# Fitting a minibinder to a bacterial XRE family regulator

The target is a bacterial transcriptional regulator of the XRE family, possibly a single domain of it, and the binder is a helical miniprotein of 76 residues. Every structure and binding effect described here comes from prediction, not from measurement.

Target sequence: MLELNIFGERLRKLRKERGLVMTDIAGLLDISTTQVNDLEKGKTGTSLQRLVILAEFYRVSTDYLLGITDDPAWRGEPTGQHPKASF

Starting binder: MKAKRILIRAAKKAMRAVKKNPSLVSSALRYVTRVLFRLMDSGKLSPKTTRALFRLYINLTMRIRRIARAAKKKSQ

The predicted pose of the binder on its target:
């Protein structure tokens, strides 16, 4: 069972950390601000495409967004060599 | 400012590519996203400038998606 409350809470935290408002995320996902609010309150899920957009934009793993892990680390680099990827 | 110009140039390149071939939309968006983060990792941006760059990026990706959708409809 997906934990929509954790998903929404993490989305809101990540947005606020970057000084963004719900209108910004509505534009990013091509949805209404009401739909962003519903996502962040845990009332709705989202598509797989939008999940990937969020993970790439926020530089966190999809596992973190879905509540599978508490480690937000983004692993966009495939082979273990770390460019200066400390974000 | 210079960072915004670099991002706009990358986005225009992406727009031309998806206009010719809308199936490239995912690759084009990934390219623009990598340019954004390269600019942000260069390190000297104020918080206000960083937010402005995020908002510009979001607007440009919306335009890229709209161009891809329009190109797909016309190729049908």
């Amino acid at each position: 069972m997906l934990e929509l409350n954790i998903f929404g809470e993490r989305l809101r935290k990540l947005r606020k950390e970057r000084g963004l408002v719900m209108t910004d995320i509505a534009g990013l996902l091509d949805i209404s601000t009401t739909q962003v609010n519903d996502l962040e309150k845990g009332k709705t899920g989202t598509s797989l495409q939008r999940l990937v957009i969020l993970a790439e934009f926020y530089r966190v793993s999809t596992d973190y967004l879905l509540g599978i892990t508490d480690d937000p680390a983004w692993r966009g680099e495939p082979t273990g060599q770390h460019p200066k990827a400390s974000f | 400012m210079k960072a915004k110009r670099i991002l706009i140039r990358a986005a225009k390149k992406a727009m031309r590519a998806v206009k010719k071939n809308p199936s490239l939309v995912s690759s084009a968006l990934r390219y623009v996203t990598r340019v954004l983060f390269r600019l942000m990792d260069s390190g000297k941006l104020s918080p206000k400038t960083t937010r402005a760059l995020f908002r510009l990026y979001i607007n440009l990706t919306m335009r890229i998606r709209r161009i891809a959708r329009a190109a797909k409809k016309k190729s049908q």

The starting design sits mainly on its third helix. Binder Phe54 rests against target Arg18, Leu20 and Phe57, while binder Ile58 meets Asp24, Gly27, Leu28 and Phe57. Around them, binder Arg55 and Arg69 form salt bridges with target Asp24 and Asp30. From helix 2, binder Phe37 touches target Phe57 and Arg59, and binder Asp41 pairs with that arginine.

All substitutions are in the binder. Each variant is built on the best design so far, called the template, and compared with it.

## Helix 2 and the target's tail

What happens when S27E and F37H are made together in helix 2?

Prediction: The modelled interface improves greatly, and this variant becomes the template. Binder Ser27 had no steady contact, but Glu27 hydrogen-bonds to target Ser86. Where binder Phe37 only packed, His37 hydrogen-bonds to the backbone of target Glu56 and Phe57 and still leans on Arg59. A polar ring plausibly suits the exposed backbone at the end of a helix. The pose also shifts, bringing binder Lys13, Ala17 and Ala28 against Ala85 or Phe87 in the target's tail. Neither substitution can claim the gain alone.

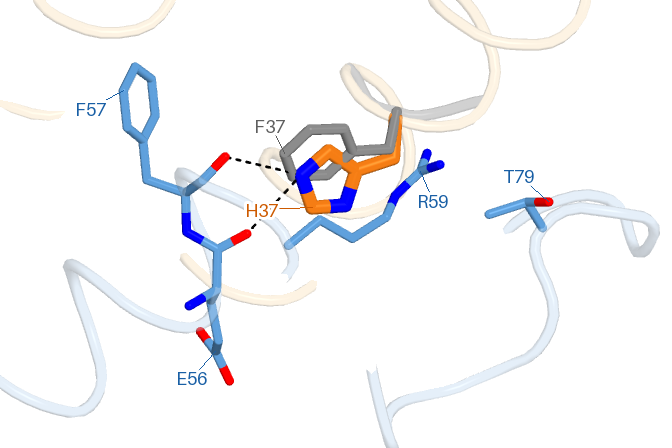
F37H with the old binder laid onto the new pose, showing the old side chain in gray, the new in orange, and target Glu56, Phe57, Arg59 and Thr79 in blue. Only one of the repeated predictions is pictured each time, with dashes for its possible hydrogen bonds; the text goes by what most predictions agree on, which may be fewer bonds.

How does T33F, in the middle of helix 2, fare?

Prediction: The modelled interface deteriorates sharply. Binder Thr33 rests against target Glu56, and with phenylalanine there the complex has no reliable pose. The larger ring may lack room in this template.

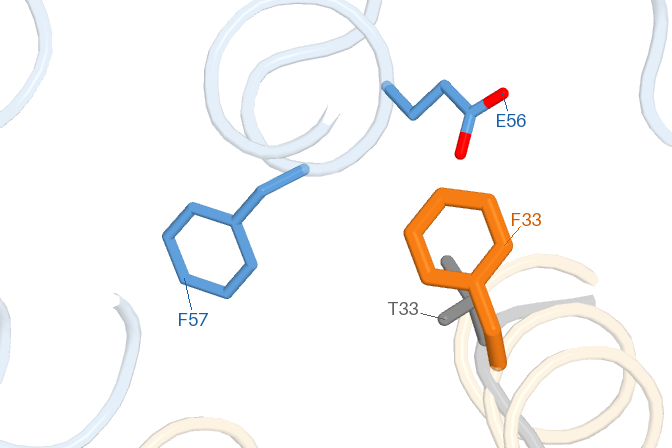
T33F beside target Glu56 and Phe57.

What does R38S do further along the same helix?

Prediction: The modelled interface holds about level, so the template stays. Binder Arg38 hydrogen-bonds to the backbone of target Gln81 and lies against His82 and Pro83. Serine keeps only Pro83, and binder Asp41 stops packing against target Thr79. The arginine's long reach appears dispensable.

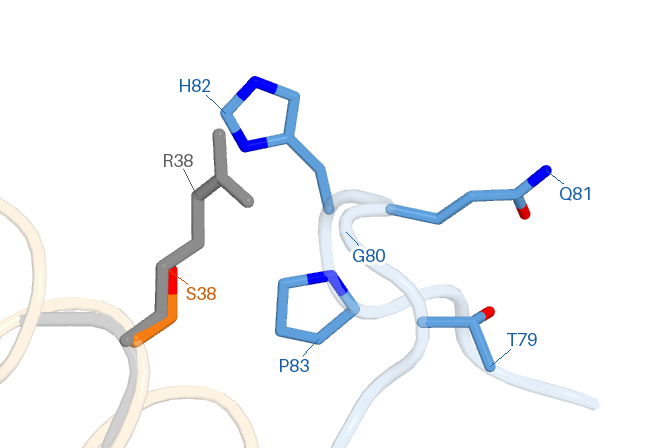
R38S with the target stretch from Thr79 to Pro83.

What comes of pairing R34G in helix 2 with R51K in helix 3?

Prediction: There is little change in the modelled interface, and neither substitution is kept. Binder Gly34 gives up the arginine's salt bridge to target Glu77 and only grazes Pro83, while binder Lys13 leaves target Ala85. Binder Lys51 touches target Gly19 as arginine did. Salt bridges near solvent often contribute little, which may be the case here.

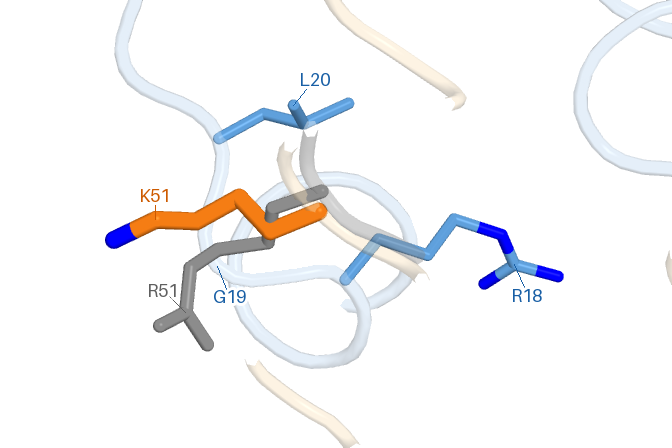
R51K near target Arg18, Gly19 and Leu20.

## Helix 3 and the rim of the interface

How does M62Q, in helix 3, compare with the template?

Prediction: The modelled interface is essentially unchanged, and methionine stays. Binder Gln62 lies against target Gly27, as Met62 did, and adds a hydrogen bond to its backbone. That bond may only repay the cost of taking an amide out of water.

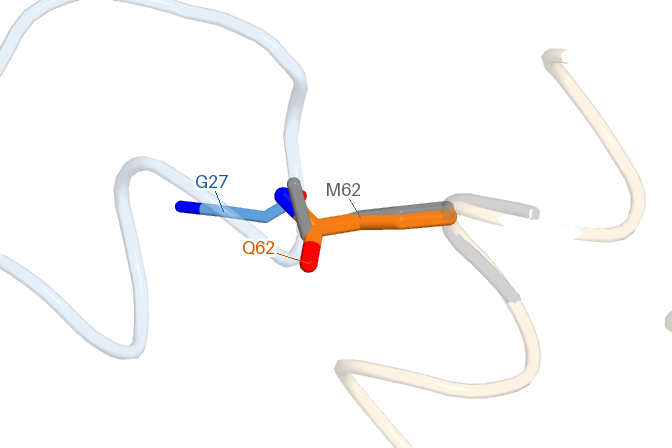
M62Q next to target Gly27.

What follows from K13R in helix 1 together with R65Q in helix 3?

Prediction: A large deterioration of the modelled interface. Binder Arg13 keeps the lysine's packing against target Ala85 and Phe87 and adds a hydrogen bond to the Phe87 backbone. The shorter binder Gln65, however, loses the arginine's bonds to the backbone of target Gly27 and Leu28. Arginine is well suited to the free carbonyls at a helix end, so R65Q is the likelier cause, though it is not tested alone.

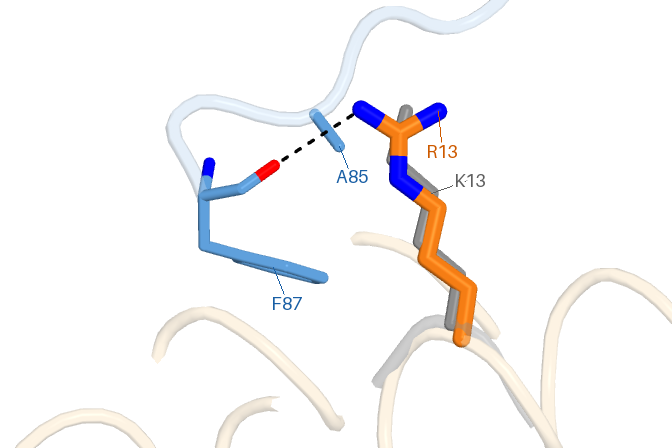
K13R beside target Ala85 and Phe87.

What if helix 2 takes both R34Y and D41L?

Prediction: The modelled interface deteriorates heavily. Binder Tyr34 trades target Glu77 and Pro83 for His82. Binder Leu41 cannot make the aspartate's salt bridge to target Arg59 or its hydrogen bond to Thr79, and binder Tyr31 comes away from target Pro83 and Lys84. Since the earlier variant with Gly34 held level, suspicion falls on losing Asp41, although the tyrosine's bulk could also disturb the tail.

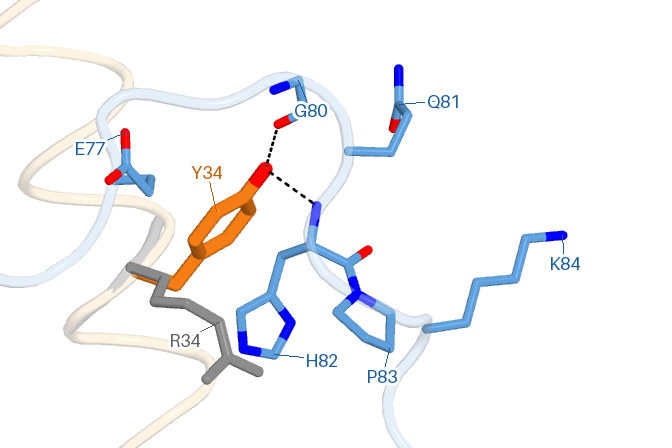
R34Y with target Glu77 and the stretch from Gly80 to Lys84.

How do R51W and I58T work together in helix 3?

Prediction: The modelled interface deteriorates severely, leaving no dependable pose. In the template, binder Arg51 touches target Gly19, and binder Ile58 fits among target Asp24, Gly27, Leu28 and Phe57. A smaller, more polar threonine may fill that site poorly, or tryptophan may crowd the loop. This variant cannot separate the two.

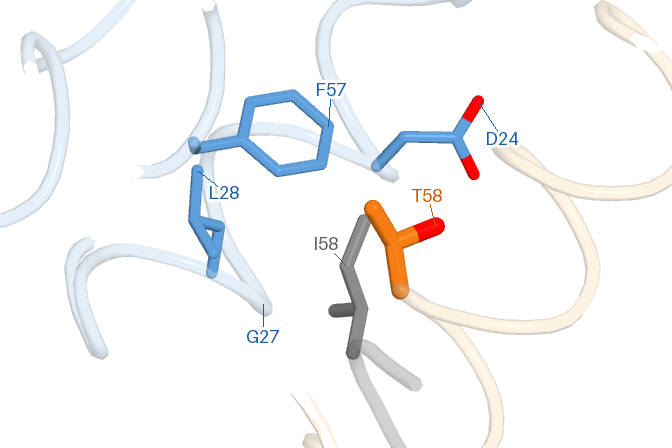
I58T among target Asp24, Gly27, Leu28 and Phe57.

What about M62W, a much larger side chain in helix 3?

Prediction: The modelled interface neither improves nor deteriorates appreciably, and the template is retained. Binder Trp62 leaves target Gly27 and just brushes Asp30. Binder Arg65 loses its bond to target Gly27, and binder Arg69 its salt bridge to Asp30. With glutamine also tolerated, position 62 looks permissive.

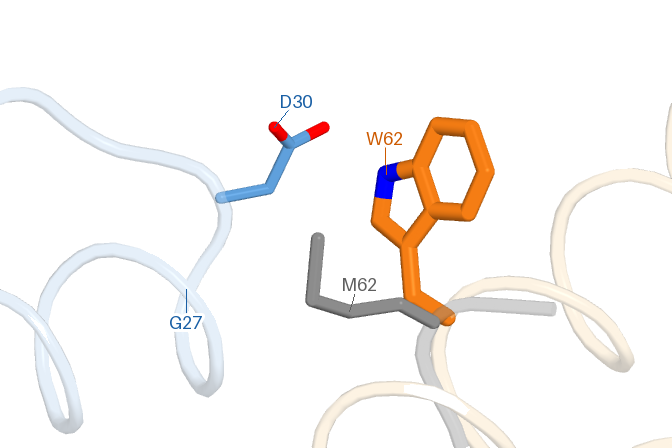
M62W near target Gly27 and Asp30.

What is the effect of A17V in helix 1 with R69I in helix 3?

Prediction: The modelled interface deteriorates by a wide margin. Binder Val17 still touches target Phe87, but Ile69 has nothing to replace the arginine's salt bridge to target Asp30. Binder Lys13 and Tyr31 also lose contacts with the tail. That salt bridge vanished in the M62W variant at little cost, so valine displacing the tail is a credible cause too.

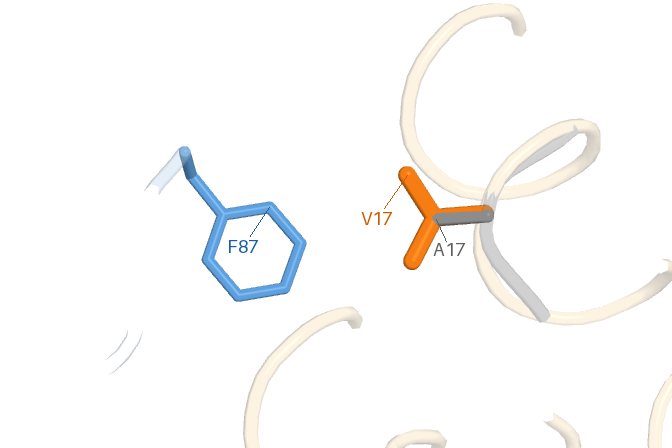
A17V by target Phe87, with the old binder laid onto the new pose.

How does the middle of helix 3 respond to I58Y?

Prediction: Here the modelled interface deteriorates drastically, and no pose can be trusted. Binder Ile58 sits directly against the target helix carrying Asp24, Gly27 and Leu28. A long, rigid tyrosine probably cannot fit the same space.

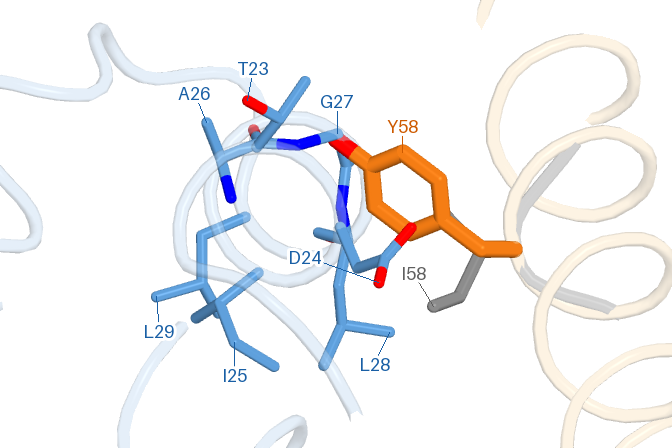
I58Y with the variant laid onto the earlier design's pose, beside target residues Thr23 to Leu29.

## Around the target's Phe57 and Phe87

What does Y57S do one position earlier in helix 3?

Prediction: The modelled interface improves, making this variant the template. Binder Tyr57 packed against target Phe57, whereas serine has no steady contact. Elsewhere, binder Ala14, Arg30 and Arg38 gain packing against target Phe87, Glu56 and Gln81 respectively, though binder Lys13 leaves Ala85. Removing the ring may let the other helices settle more comfortably.

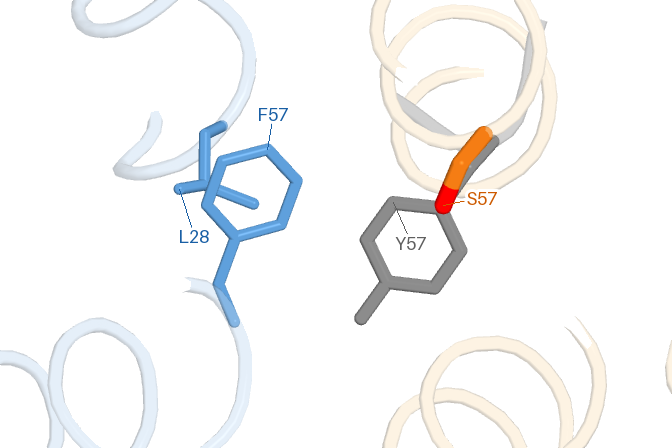
Y57S near target Leu28 and Phe57.

Where does A14F, in helix 1, lead?

Prediction: The modelled interface deteriorates. Binder Ala14 touched target Phe87, but phenylalanine finds no lasting partner. Binder Lys13 and Ala17 lose Phe87 as well, and binder Tyr31 loses target Pro83. The small alanine seems to leave the space in which the target's last residue rests.

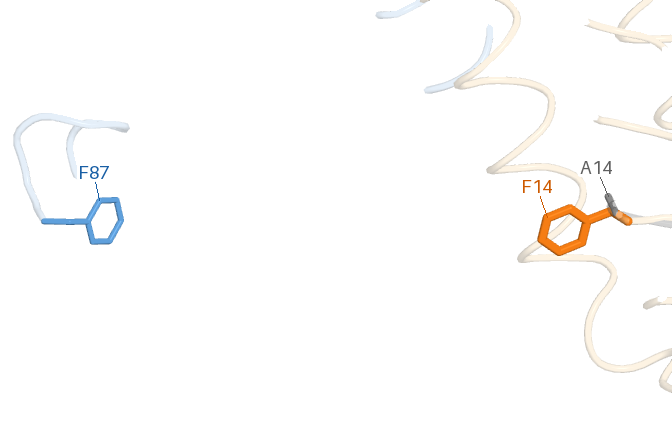
A14F beside target Phe87.

What happens with R34S alone in helix 2?

Prediction: The modelled interface stays much the same, and the variant is not adopted. Binder Ser34 loses the arginine's contacts with target Glu77 and Pro83. Binder Tyr31 and Val35 also slip from Pro83, while binder Lys13 gains a hydrogen bond to the target's Phe87 backbone. As with glycine, the Glu77 salt bridge appears optional.

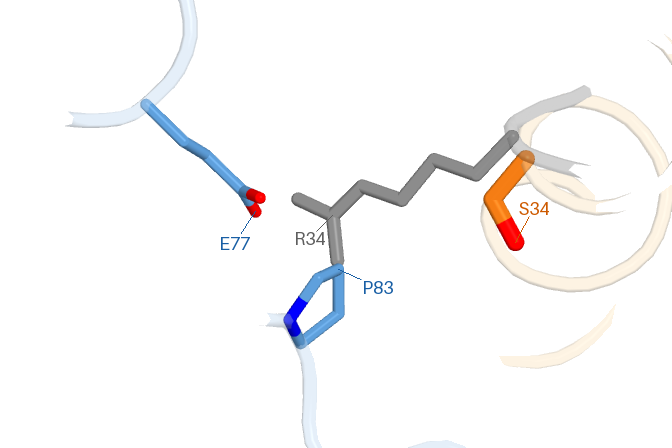
R34S with target Glu77 and Pro83.

How does T33F fare in the current template?

Prediction: The modelled interface improves, and the substitution is carried forward. Binder Thr33 touched only target Glu56, but Phe33 also reaches the hydrophobic Leu28 and Phe57. Binder Leu29 now meets target Ile53 and binder Arg38 hydrogen-bonds to His82, though binder Arg34 and Arg55 lose some contact.

The only difference from the earlier T33F variant is Y57S. Binder Tyr57 also lay against target Phe57, so the two binder rings probably competed for space. A substitution's value can depend on its neighbours.

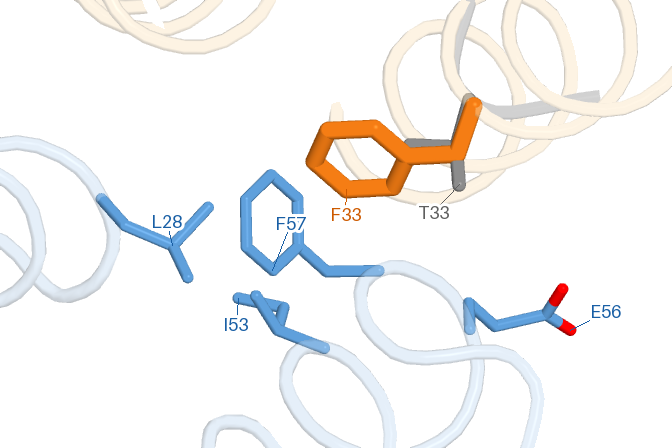
T33F among target Leu28, Ile53, Glu56 and Phe57.

What results from E27R in helix 2 combined with I58N in helix 3?

Prediction: The modelled interface deteriorates substantially. Binder Glu27 only skimmed the tail in this template, and Arg27 hydrogen-bonds to the backbone of target Ser86. Binder Asn58 bonds to the backbone of target Asp24 but gives up the isoleucine's packing on Gly27 and Leu28. Binder Ala14 and Leu29 also part from target Phe87 and Ile53. The new polar bonds apparently do not make up for the lost packing.

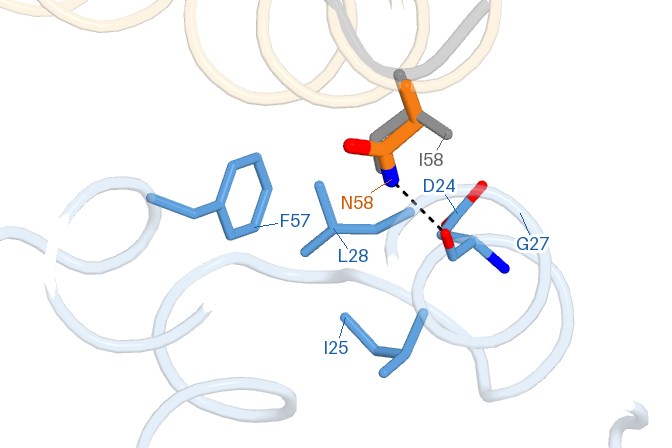
I58N with target Asp24, Ile25, Gly27, Leu28 and Phe57.

And what does I58N do by itself?

Prediction: Again the modelled interface deteriorates steeply, so E27R is not needed for a large loss. Binder Asn58 holds only target Asp24, losing Gly27, Leu28 and Phe57, and binder Leu29 leaves target Ile53. Taken with the threonine and tyrosine variants, this suggests that the site needs both the size and the hydrophobic character of isoleucine.

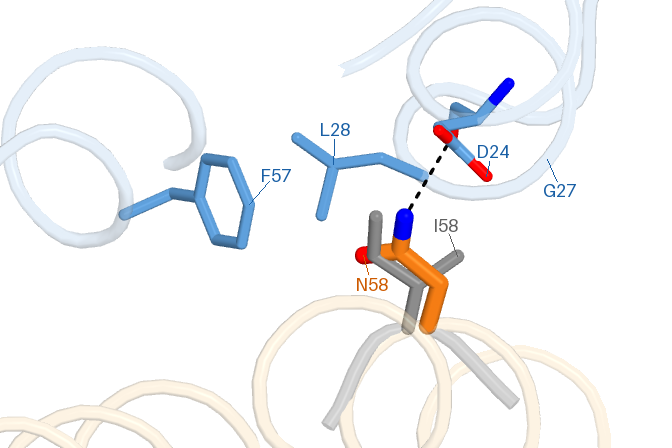
I58N among target Asp24, Gly27, Leu28 and Phe57.

What does R9A do in helix 1?

Prediction: The modelled interface barely moves, and the template stands. Neither arginine nor alanine at binder position 9 makes steady contact with the target, which fits the lack of effect.

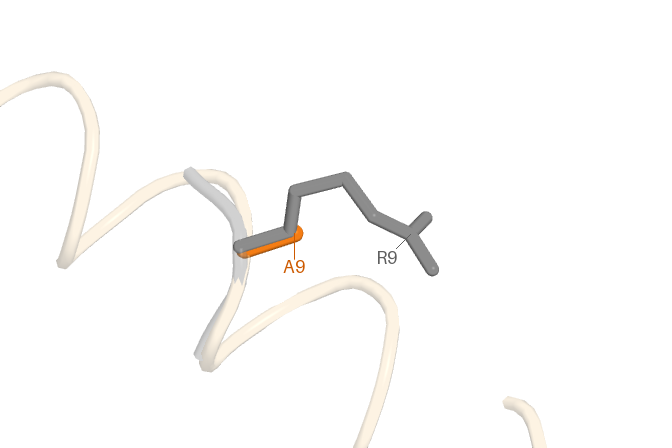
R9A, with no target residue close enough to be drawn.

## The assembled interface

The best design carries S27E, T33F, F37H and Y57S. Its modelled interface is greatly improved over the start and is predicted with confidence.

Final binder: MKAKRILIRAAKKAMRAVKKNPSLVSEALRYVFRVLHRLMDSGKLSPKTTRALFRLSINLTMRIRRIARAAKKKSQ

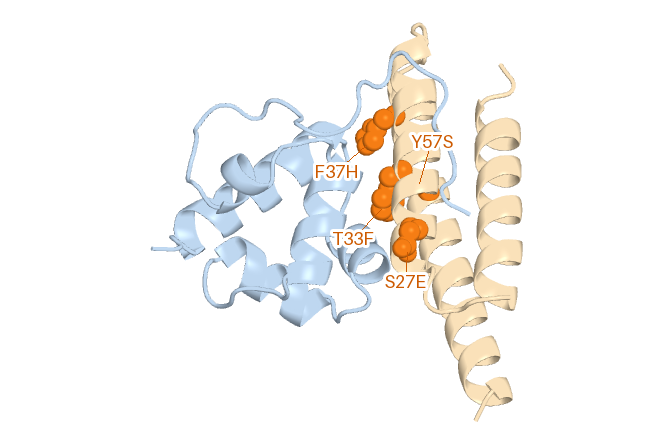
The whole final complex, with the target in pale blue, the binder in pale orange and the side chains that differ from the start as orange spheres.

The predictions favor a well-fitted hydrophobic centre over target Leu28 and Phe57, supplied by binder Phe33, Phe54 and Ile58. Position 58 is the most clearly demanding, and phenylalanine at 33 helps only once Tyr57 has given way to serine.

Around that centre, the favored binder side chains are polar: His37 for the backbone of target Glu56 and Phe57, Asp41 for target Arg59 and Thr79, and Arg65 for the backbone of target Gly27 and Leu28. Their evidence comes from paired substitutions and is less certain, as is the case for keeping Glu27, Ala17 and Arg69. A small residue at binder position 14 appears to leave room for target Phe87.

Binder positions 9, 38 and 62 tolerate the changes tried, and 34 accepts small residues. The predictions argue against polar or oversized side chains at 58, a bulky ring at 14, and large rings at both 33 and 57.